User: The target is an enoyl-CoA hydratase-related protein from Nocardia, possibly just one domain of it.
Target sequence: MSNNDSAVPAAEPTATRFTAVQDGKVLRITITNPKRKNAIDYDTMVALGDTFRSAAEDRAVRAIVLTGEGGDFCTGADLSASADEARRGITSDMVMDAANRLVRAIVDAPVPVIARIRGAAAGVGVGIALAAAQGYAREDSDM
Starting binder, a minibinder of 64 residues: MIKIKKVQQKGYMAILEDEDGDLHVTRAFKKNGKWYAYPVDDDGKVYLFEITDDYENSEQKEVY

Predicted starting complex, target first:
């Protein structure tokens, strides 16, 4: 049985709520919490950030498409997760830090990121959408 | 092909509204004096789209 004890917090992470599927040169990322209008919890924020950072180093990925499952894009932090997060020692500051790191990973992406938005976007969900538009082209620019 | 009914652009930020009312938020870029953006169809395919005053008739080409 594998052992990964190295000063790990007492709480275990919960399931993350997105999928990432590569179709040719496009990585399609879908937030998959439609019952809560695709609100994202701490674990999902961390894993999304890691996914964007990994994609940034993958030459097979030339564009990233970000959507929400069902009728909404993302309404921000999943407040229904707050009590469970607190029991795991995850503070609101840690949640904010994870959200900021996710936004930064999107801004720093070396390929186009397109947020296709249906329905609701709020809170950190707006931050994610705007991050897609705030990066700079890696190709020629007329300046 | 994605039917774009409204384009909003501020510098390098583009918001394209399609006929279904979905917004495609991405960076615009300028190449050879022309502005472009990347709308996405229902299958997740990415297209190159020229932003012009007559954008409803802009040609689109899948690019990835």
């Amino acid at each position: 049985m594998s052992n990964n004890d190295s000063a790990v917090p007492a709480a275990e992470p919960t399931a993350t709520r997105f999928t990432a599927v590569q179709d040719g040169k496009v990585l399609r990322i879908t937030i998959t919490n439609p019952k809560r209008k695709n609100a994202i919890d701490y674990d999902t924020m961390v894993a999304l950030g890691d996914t964007f950072r990994s994609a940034a180093e993958d030459r097979a990925v030339r564009a990233i498409v970000l959507t929400g499952e069902g009728g909404d894009f993302c309404t921000g932090a999943d407040l229904s997760a707050s009590a469970d997060e607190a029991r795991r020692g995850i503070t609101s500051d840690m949640v904010m830090d994870a959200a900021n790191r996710l936004v930064r990973a999107i801004v720093d992406a070396p390929v186009p990121v397109i947020a296709r938005i249906r329905g609701a976007a709020a809170g950190v969900g707006v931050g994610i959408a705007l991050a897609a538009a705030q990066g700079y082209a890696r190709e020629d620019s007329d300046m | 092909m994605i039917k774009i009914k409204k384009v909003q652009q501020k510098g390098y930020m583009a918001i394209l509204e399609d006929e279904d009312g979905d917004l495609h938020v991405t960076r615009a870029f300028k190449k050879n004096g022309k502005w472009y953006a990347y709308p996405v169809d229902d299958d997740g395919k990415v297209y190159l789209f020229e932003i012009t005053d007559d954008y409803e008739n802009s040609e689109q080409k899948e690019v990835y």
Every binding verdict here derives from scoring the interfaces of predicted structures; neither the structures nor the outcomes are measured.
First mutant: K30R + N32L, made on the starting design. How does it stack up against the incumbent on binding?

Reply: Roughly level, by prediction, so the starting design remains the incumbent. K30 sits on the binder's fourth strand and only grazes the target's D140; R30 reaches E139 as well, just as lightly. N32, in the loop that follows, has no lasting contact, and L32 merely brushes S141. Elsewhere, the binder's R27 loses its packing against G135. A likely reason for the small effect is that K30R keeps the positive charge, while L32 finds little greasy surface to cover.

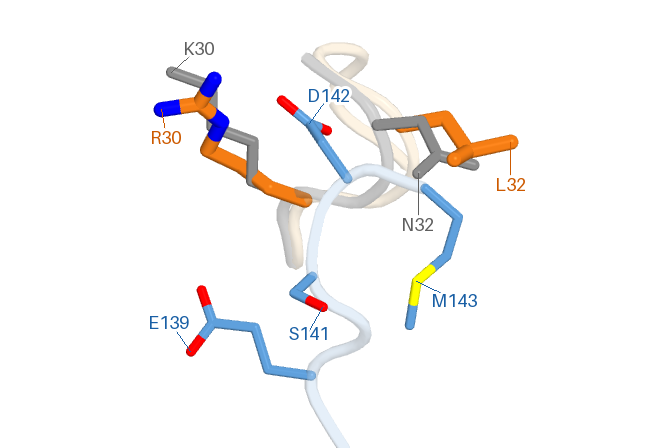
Close-up of K30R and N32L near target residues E139, S141, D142 and M143, with the old side chains in gray, the new ones in orange and the target's in blue. The close-ups each come from a single predicted structure, whose polar contacts are dashed; the description keeps to bonds found in a majority of the models.

User: Next, V25I. Is this mutant worth pursuing for binding?

Reply: Not for binding: it is predicted to be unchanged, and the incumbent stays. V25 lies on the binder's third strand, where its backbone hydrogen-bonds with the backbone of the target's A115 and its side chain packs against I117. I25 keeps all of that and adds contact with A129, while R27 again loses G135. The replacement trades one greasy side chain for a slightly larger one, which probably leaves the character of this spot as it was.

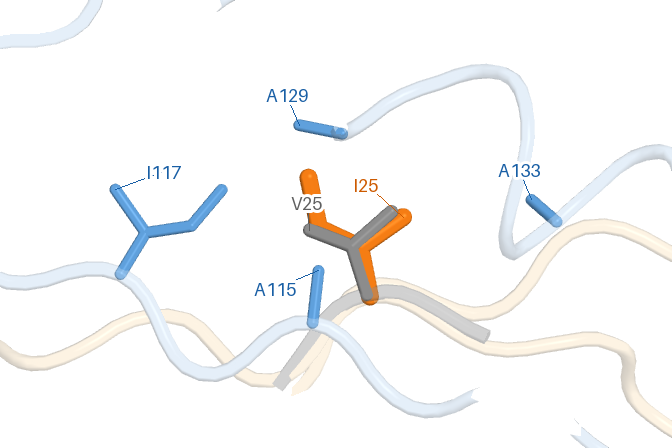
Close-up of V25I with target residues A115, I117, A129 and A133.

User: Two positions along the same strand is R27. Is R27Q a gain or a loss for binding, in your view?

Reply: Seemingly neither; the model calls it a wash, and R27 is retained. In the incumbent, R27 lies along the target's A133, G135, Y136 and A137, with its positive charge close to another, the target's R138. Q27 gives up most of that packing, keeping only A137, but its side chain hydrogen-bonds to the backbone of G135 and A137. My inference is that the new polar contacts, and the loss of a like charge beside R138, roughly pay for the lost packing.

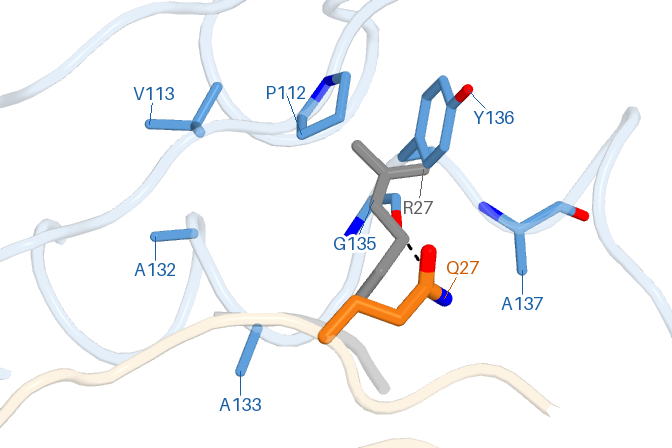
Close-up of R27Q with target residues P112, V113, A132, A133, G135, Y136 and A137.

User: Now the far end of the chain: Y64F. What is the expected binding outcome relative to the incumbent?

Reply: Likely improved, so the mutant with F64 becomes the new incumbent. Y64 is the binder's last residue, and its ring rests on the target's R62 and A63. F64 holds both and also reaches P112, although R27 loses its packing on G135. The replacement removes only a hydroxyl, so a plausible reason is that a less polar ring is better suited to P112 and A63.

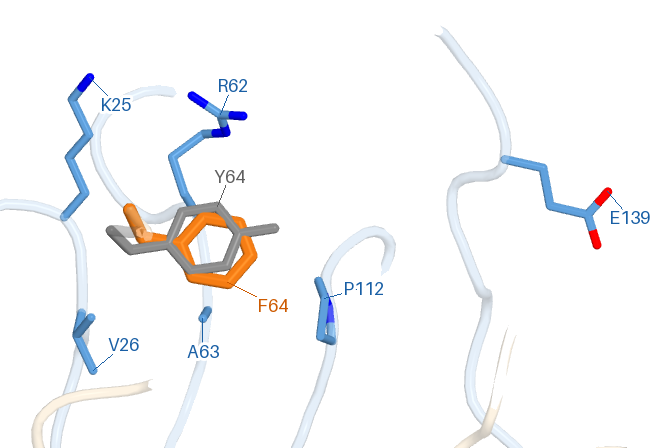
Close-up of Y64F with target residues K25, V26, R62, A63, P112 and E139.

User: Building on F64, take D41Y + F64V. How does that mutant compare with the incumbent on binding?

Reply: Far behind it, according to the prediction, so D41 and F64 both stay. D41 is a loop residue whose backbone hydrogen-bonds to the target's R116, and Y41 preserves that bond. V64 leaves R62, A63 and P112 and packs on K25 and V26 instead. D22, on the third strand, also loses its packing on R116. The mutant gives up both a negative charge near R116 and an aromatic ring at the chain end. Either could plausibly hurt, and the pair can't tell us how the blame divides.

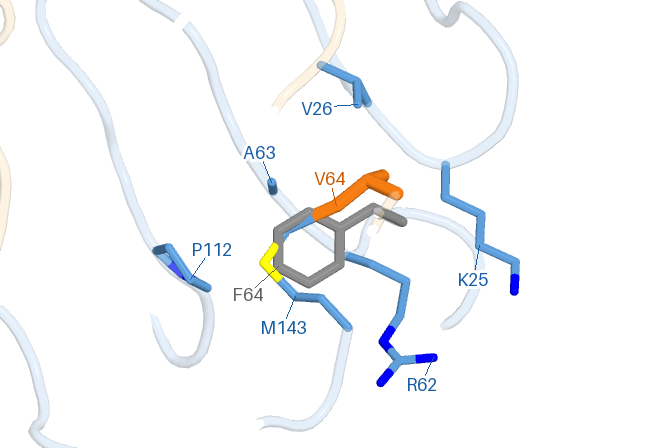
Close-up of F64V with target residues K25, V26, R62, A63, P112 and M143.

User: Return to position 25, this time with V25E. Is it worth pursuing?

Reply: No, it is predicted to bind much worse, and V25 stays. On paper the contacts survive: E25 keeps the backbone hydrogen bonding with A115 and still lies against I117. The binder's D20 even gains a salt bridge with R116. The likely problem is the charge itself, since E25 places a negative group against greasy I117 with no positive partner recorded for it. That also fits the level result for V25I, which kept the position greasy.

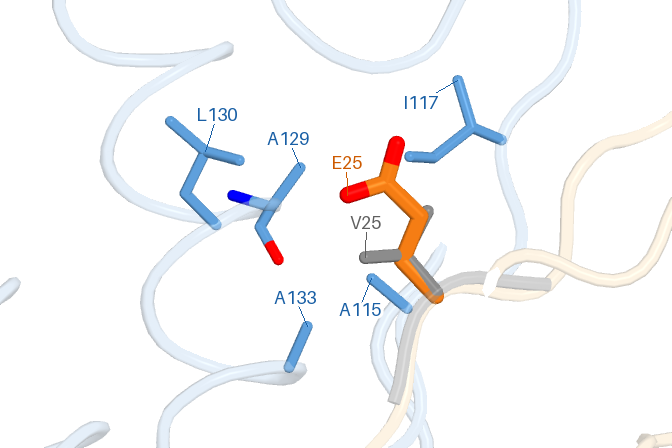
Close-up of V25E with target residues A115, I117, A129, L130 and A133.

User: What about E50D? Gain or loss?

Reply: Seemingly neither, with predicted binding about the same; the incumbent keeps E50. This loop residue has no steady contact with the target, and D50 has none either. The replacement shortens the side chain but keeps its negative charge, so there is little at the interface for it to alter.

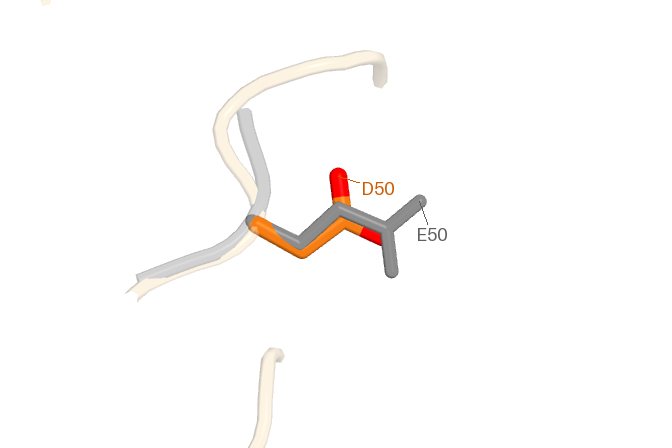
Close-up of E50D, where no target residue is close enough to be drawn.

User: Next is a pair, D20N + T26S. What is its expected outcome relative to the incumbent?

Reply: Likely improved, so N20 and S26 join F64 in the new incumbent. D20, in the loop before the third strand, barely meets the target's R116, and N20 does no more. T26, on that strand, packs on I114, and its side chain hydrogen-bonds to the backbone of V113. S26 keeps the packing but loses the hydrogen bond. The listed contacts therefore don't explain the gain, and since the replacements arrived together, neither can be credited alone.

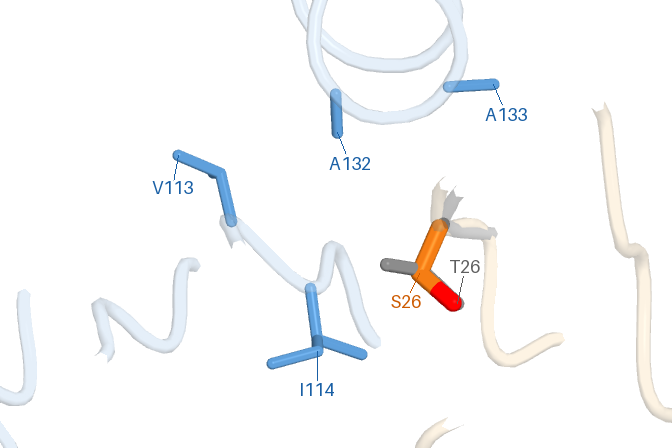
Close-up of T26S with target residues V113, I114, A132 and A133.

User: On that new incumbent, how does Y12K + D53N stack up?

Reply: Roughly level in the model, so Y12 and D53 remain. Y12 is a loop residue that just grazes the target's A133, and K12 does the same. D53, in a loop further along, has no steady contact before or after becoming N53. Even changes of charge seem to matter little where the side chains meet so little of the target.

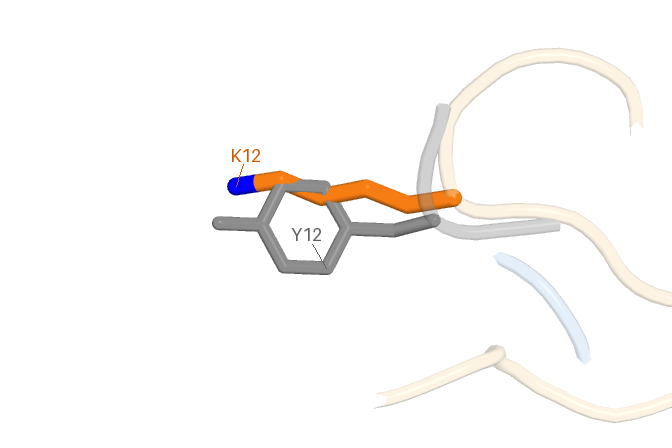
Close-up of Y12K, where no target residue is close enough to be drawn.

User: And F49V? Is it worth pursuing for binding?

Reply: Not for binding; the prediction is unchanged, and F49 stays. Despite being a large aromatic residue, F49 has no steady contact with the target, and neither does V49. Losing the ring costs no listed contact, which is probably why the verdict doesn't move.

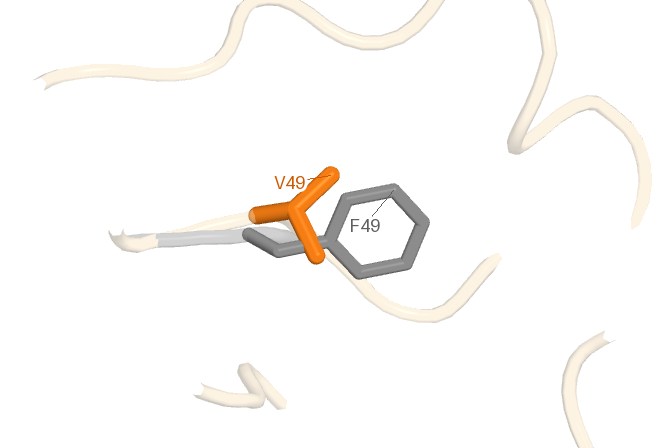
Close-up of F49V, where no target residue is close enough to be drawn.

User: Near the start of the chain, then: I2V + K5I. Gain or loss?

Reply: Seemingly a wash by prediction, and the incumbent keeps I2 and K5. I2 only brushes the target's R116, as does V2. K5, on the first strand, makes no steady contact, and neither does I5. Swapping a lysine for a greasy residue is a big chemical change, but here it appears to happen away from the target.

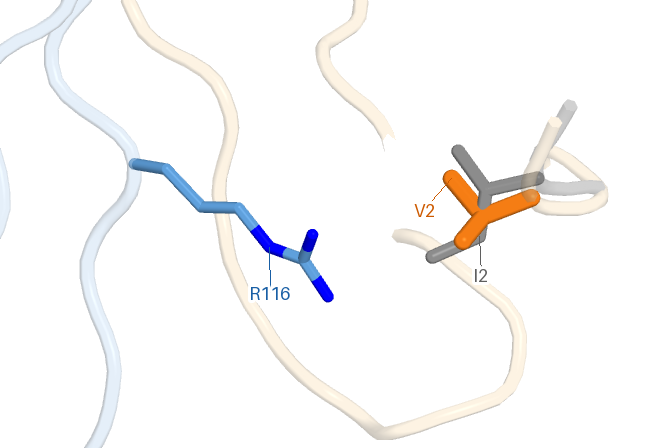
Close-up of I2V with target residue R116.

User: Take Y12K on its own. What is the expected outcome relative to the incumbent?

Reply: Likely comparable, so Y12 stays. K12 touches A133 as faintly as Y12 does. With D53 left alone this time, the replacement at position 12 can be read by itself, and it appears close to neutral. The slight contact is the probable reason.

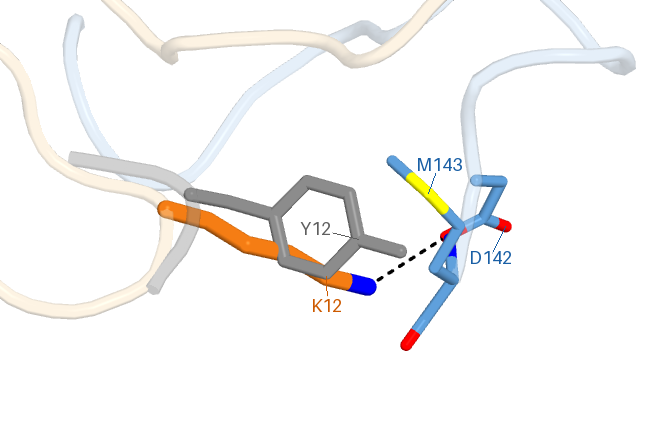
Close-up of Y12K with target residues D142 and M143.

User: Now D22E + F64Y, which puts the original tyrosine back at the chain end. How does it compare with the incumbent?

Reply: About level, as modelled, so D22 and F64 are kept. D22 forms salt bridges with the target's R116 and R118 and packs on both. E22 keeps both salt bridges but packs only on R118. Y64 holds R62 and A63 but loses P112. Elsewhere, the backbone of G44 gains a hydrogen bond to R28, while R27 loses the one its side chain makes to the backbone of G135. E22 preserves the negative charge, which plausibly helps hold the result steady. The level result also tempers the case for F64: its advantage over tyrosine may be small, or E22 may be offsetting a loss.

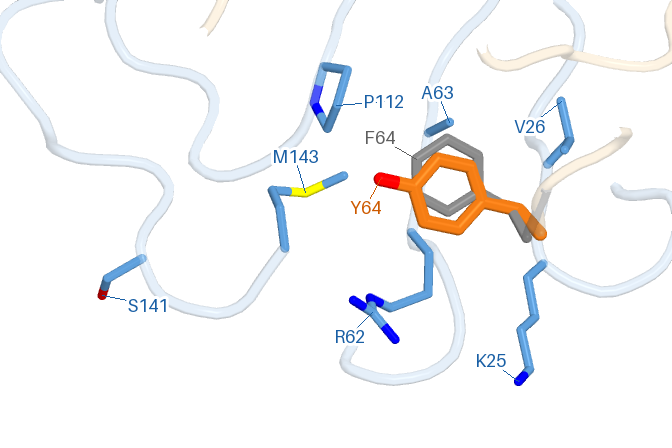
Close-up of F64Y with target residues K25, V26, R62, A63, P112, S141 and M143.

User: Combine two earlier replacements as I2V + Y12K. Worth pursuing?

Reply: Not for binding; predicted strength is about the same, and the incumbent stands. V2 loses the faint touch on R116 that I2 had, and K12 still only skims A133. Both positions sit at the fringe of the contact area, so a joint change there plausibly has little to disturb.

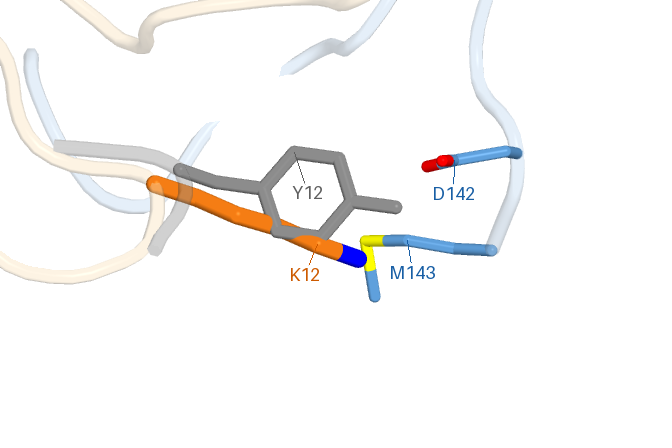
Close-up of Y12K, in the mutant that also carries I2V, with target residues D142 and M143.

User: E62Q removes a negative charge close to F64. Is it a gain or a loss?

Reply: Seemingly neither, on the computed evidence, and E62 stays. Although it is only two residues from F64, E62 has no steady contact with the target, and Q62 gains none. The lost charge had no listed partner across the interface, which probably explains the flat result.

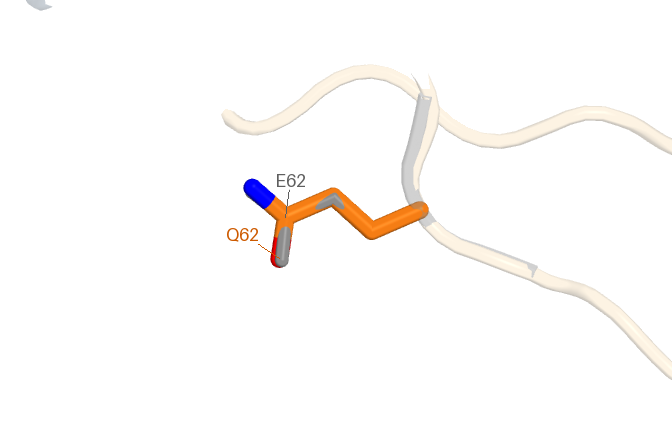
Close-up of E62Q, where no target residue is close enough to be drawn.

User: Back to position 25 with V25L. What is the expected outcome?

Reply: Likely comparable to the incumbent, which keeps V25. L25 retains the backbone hydrogen bonding with A115 and the packing on I117, and it adds A129, just as I25 did. The extra contact again brings no predicted gain. Taken with V25I and V25E, this suggests that the position needs a greasy side chain but isn't particular about which one.

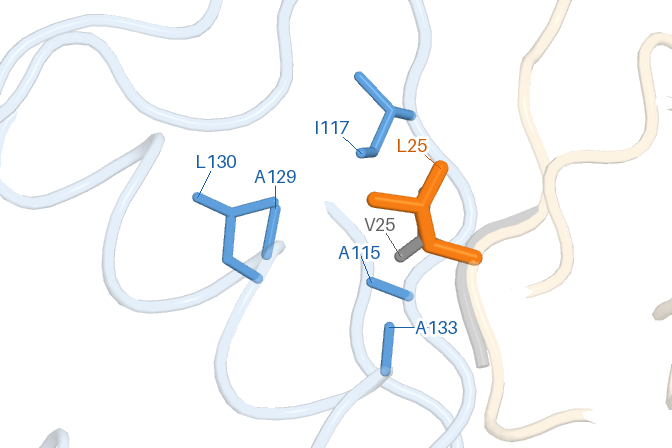
Close-up of V25L with target residues A115, I117, A129, L130 and A133.

User: That was the last mutant. Which design finishes as the overall best?

Reply: The one carrying D20N + T26S + Y64F, which is predicted to bind better than the starting design.
Final sequence: MIKIKKVQQKGYMAILEDENGDLHVSRAFKKNGKWYAYPVDDDGKVYLFEITDDYENSEQKEVF

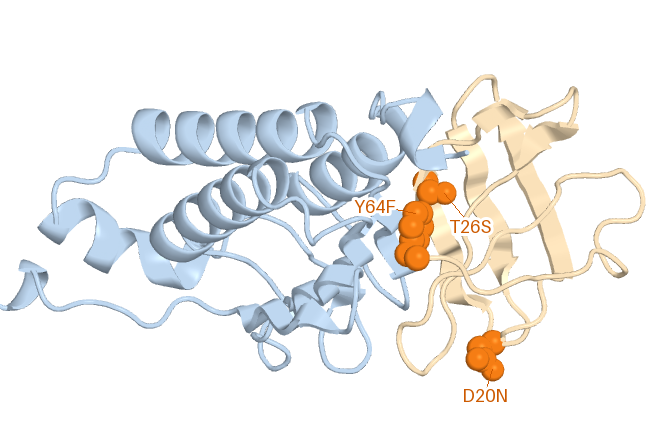
The whole final complex, with the target in pale blue, the binder in pale orange and the side chains that differ from the start shown as orange spheres.

User: What does this target want from a binder?

Reply: The predictions favor three things.

The first is negative charge facing the target's R116 and R118. In the final model, D18, D22 and D42 all form salt bridges with R116, and D22 also reaches R118. Glutamate at 22 looks tolerable, though it was only tried together with F64Y. D18 and D42 were never varied, so their importance is inferred from their contacts.

The second is a third strand that pairs with the target's edge and keeps a greasy face. The backbones of L23 and V25 bond with those of I117 and A115. At position 25, valine, isoleucine and leucine are predicted to be equivalent, while glutamate is very costly. Y38, V40 and V46 extend the greasy contact over P112, I114, V65 and V26, though none of them was tested. Serine at 26 is acceptable alongside N20, but which of the two helps is unresolved.

The third is an aromatic residue at position 64, resting on R62 and A63. Phenylalanine also reaches P112 and beat tyrosine when tested alone, though tyrosine paired with D22E came out level. Valine there coincided with a large loss, but D41Y was present too, so avoid that pair rather than blame either half.

Position 27 is flexible: arginine and glutamine both serve. Positions 2, 5, 12, 30, 32, 49, 50, 53 and 62 touch the target lightly or not at all, and the replacements tried there barely moved the prediction. They are poor places to look for affinity, but may offer room for changes made for other reasons. Above all, avoid putting a charge against the greasy patch around I117, and don't take a longer contact list as proof of better binding.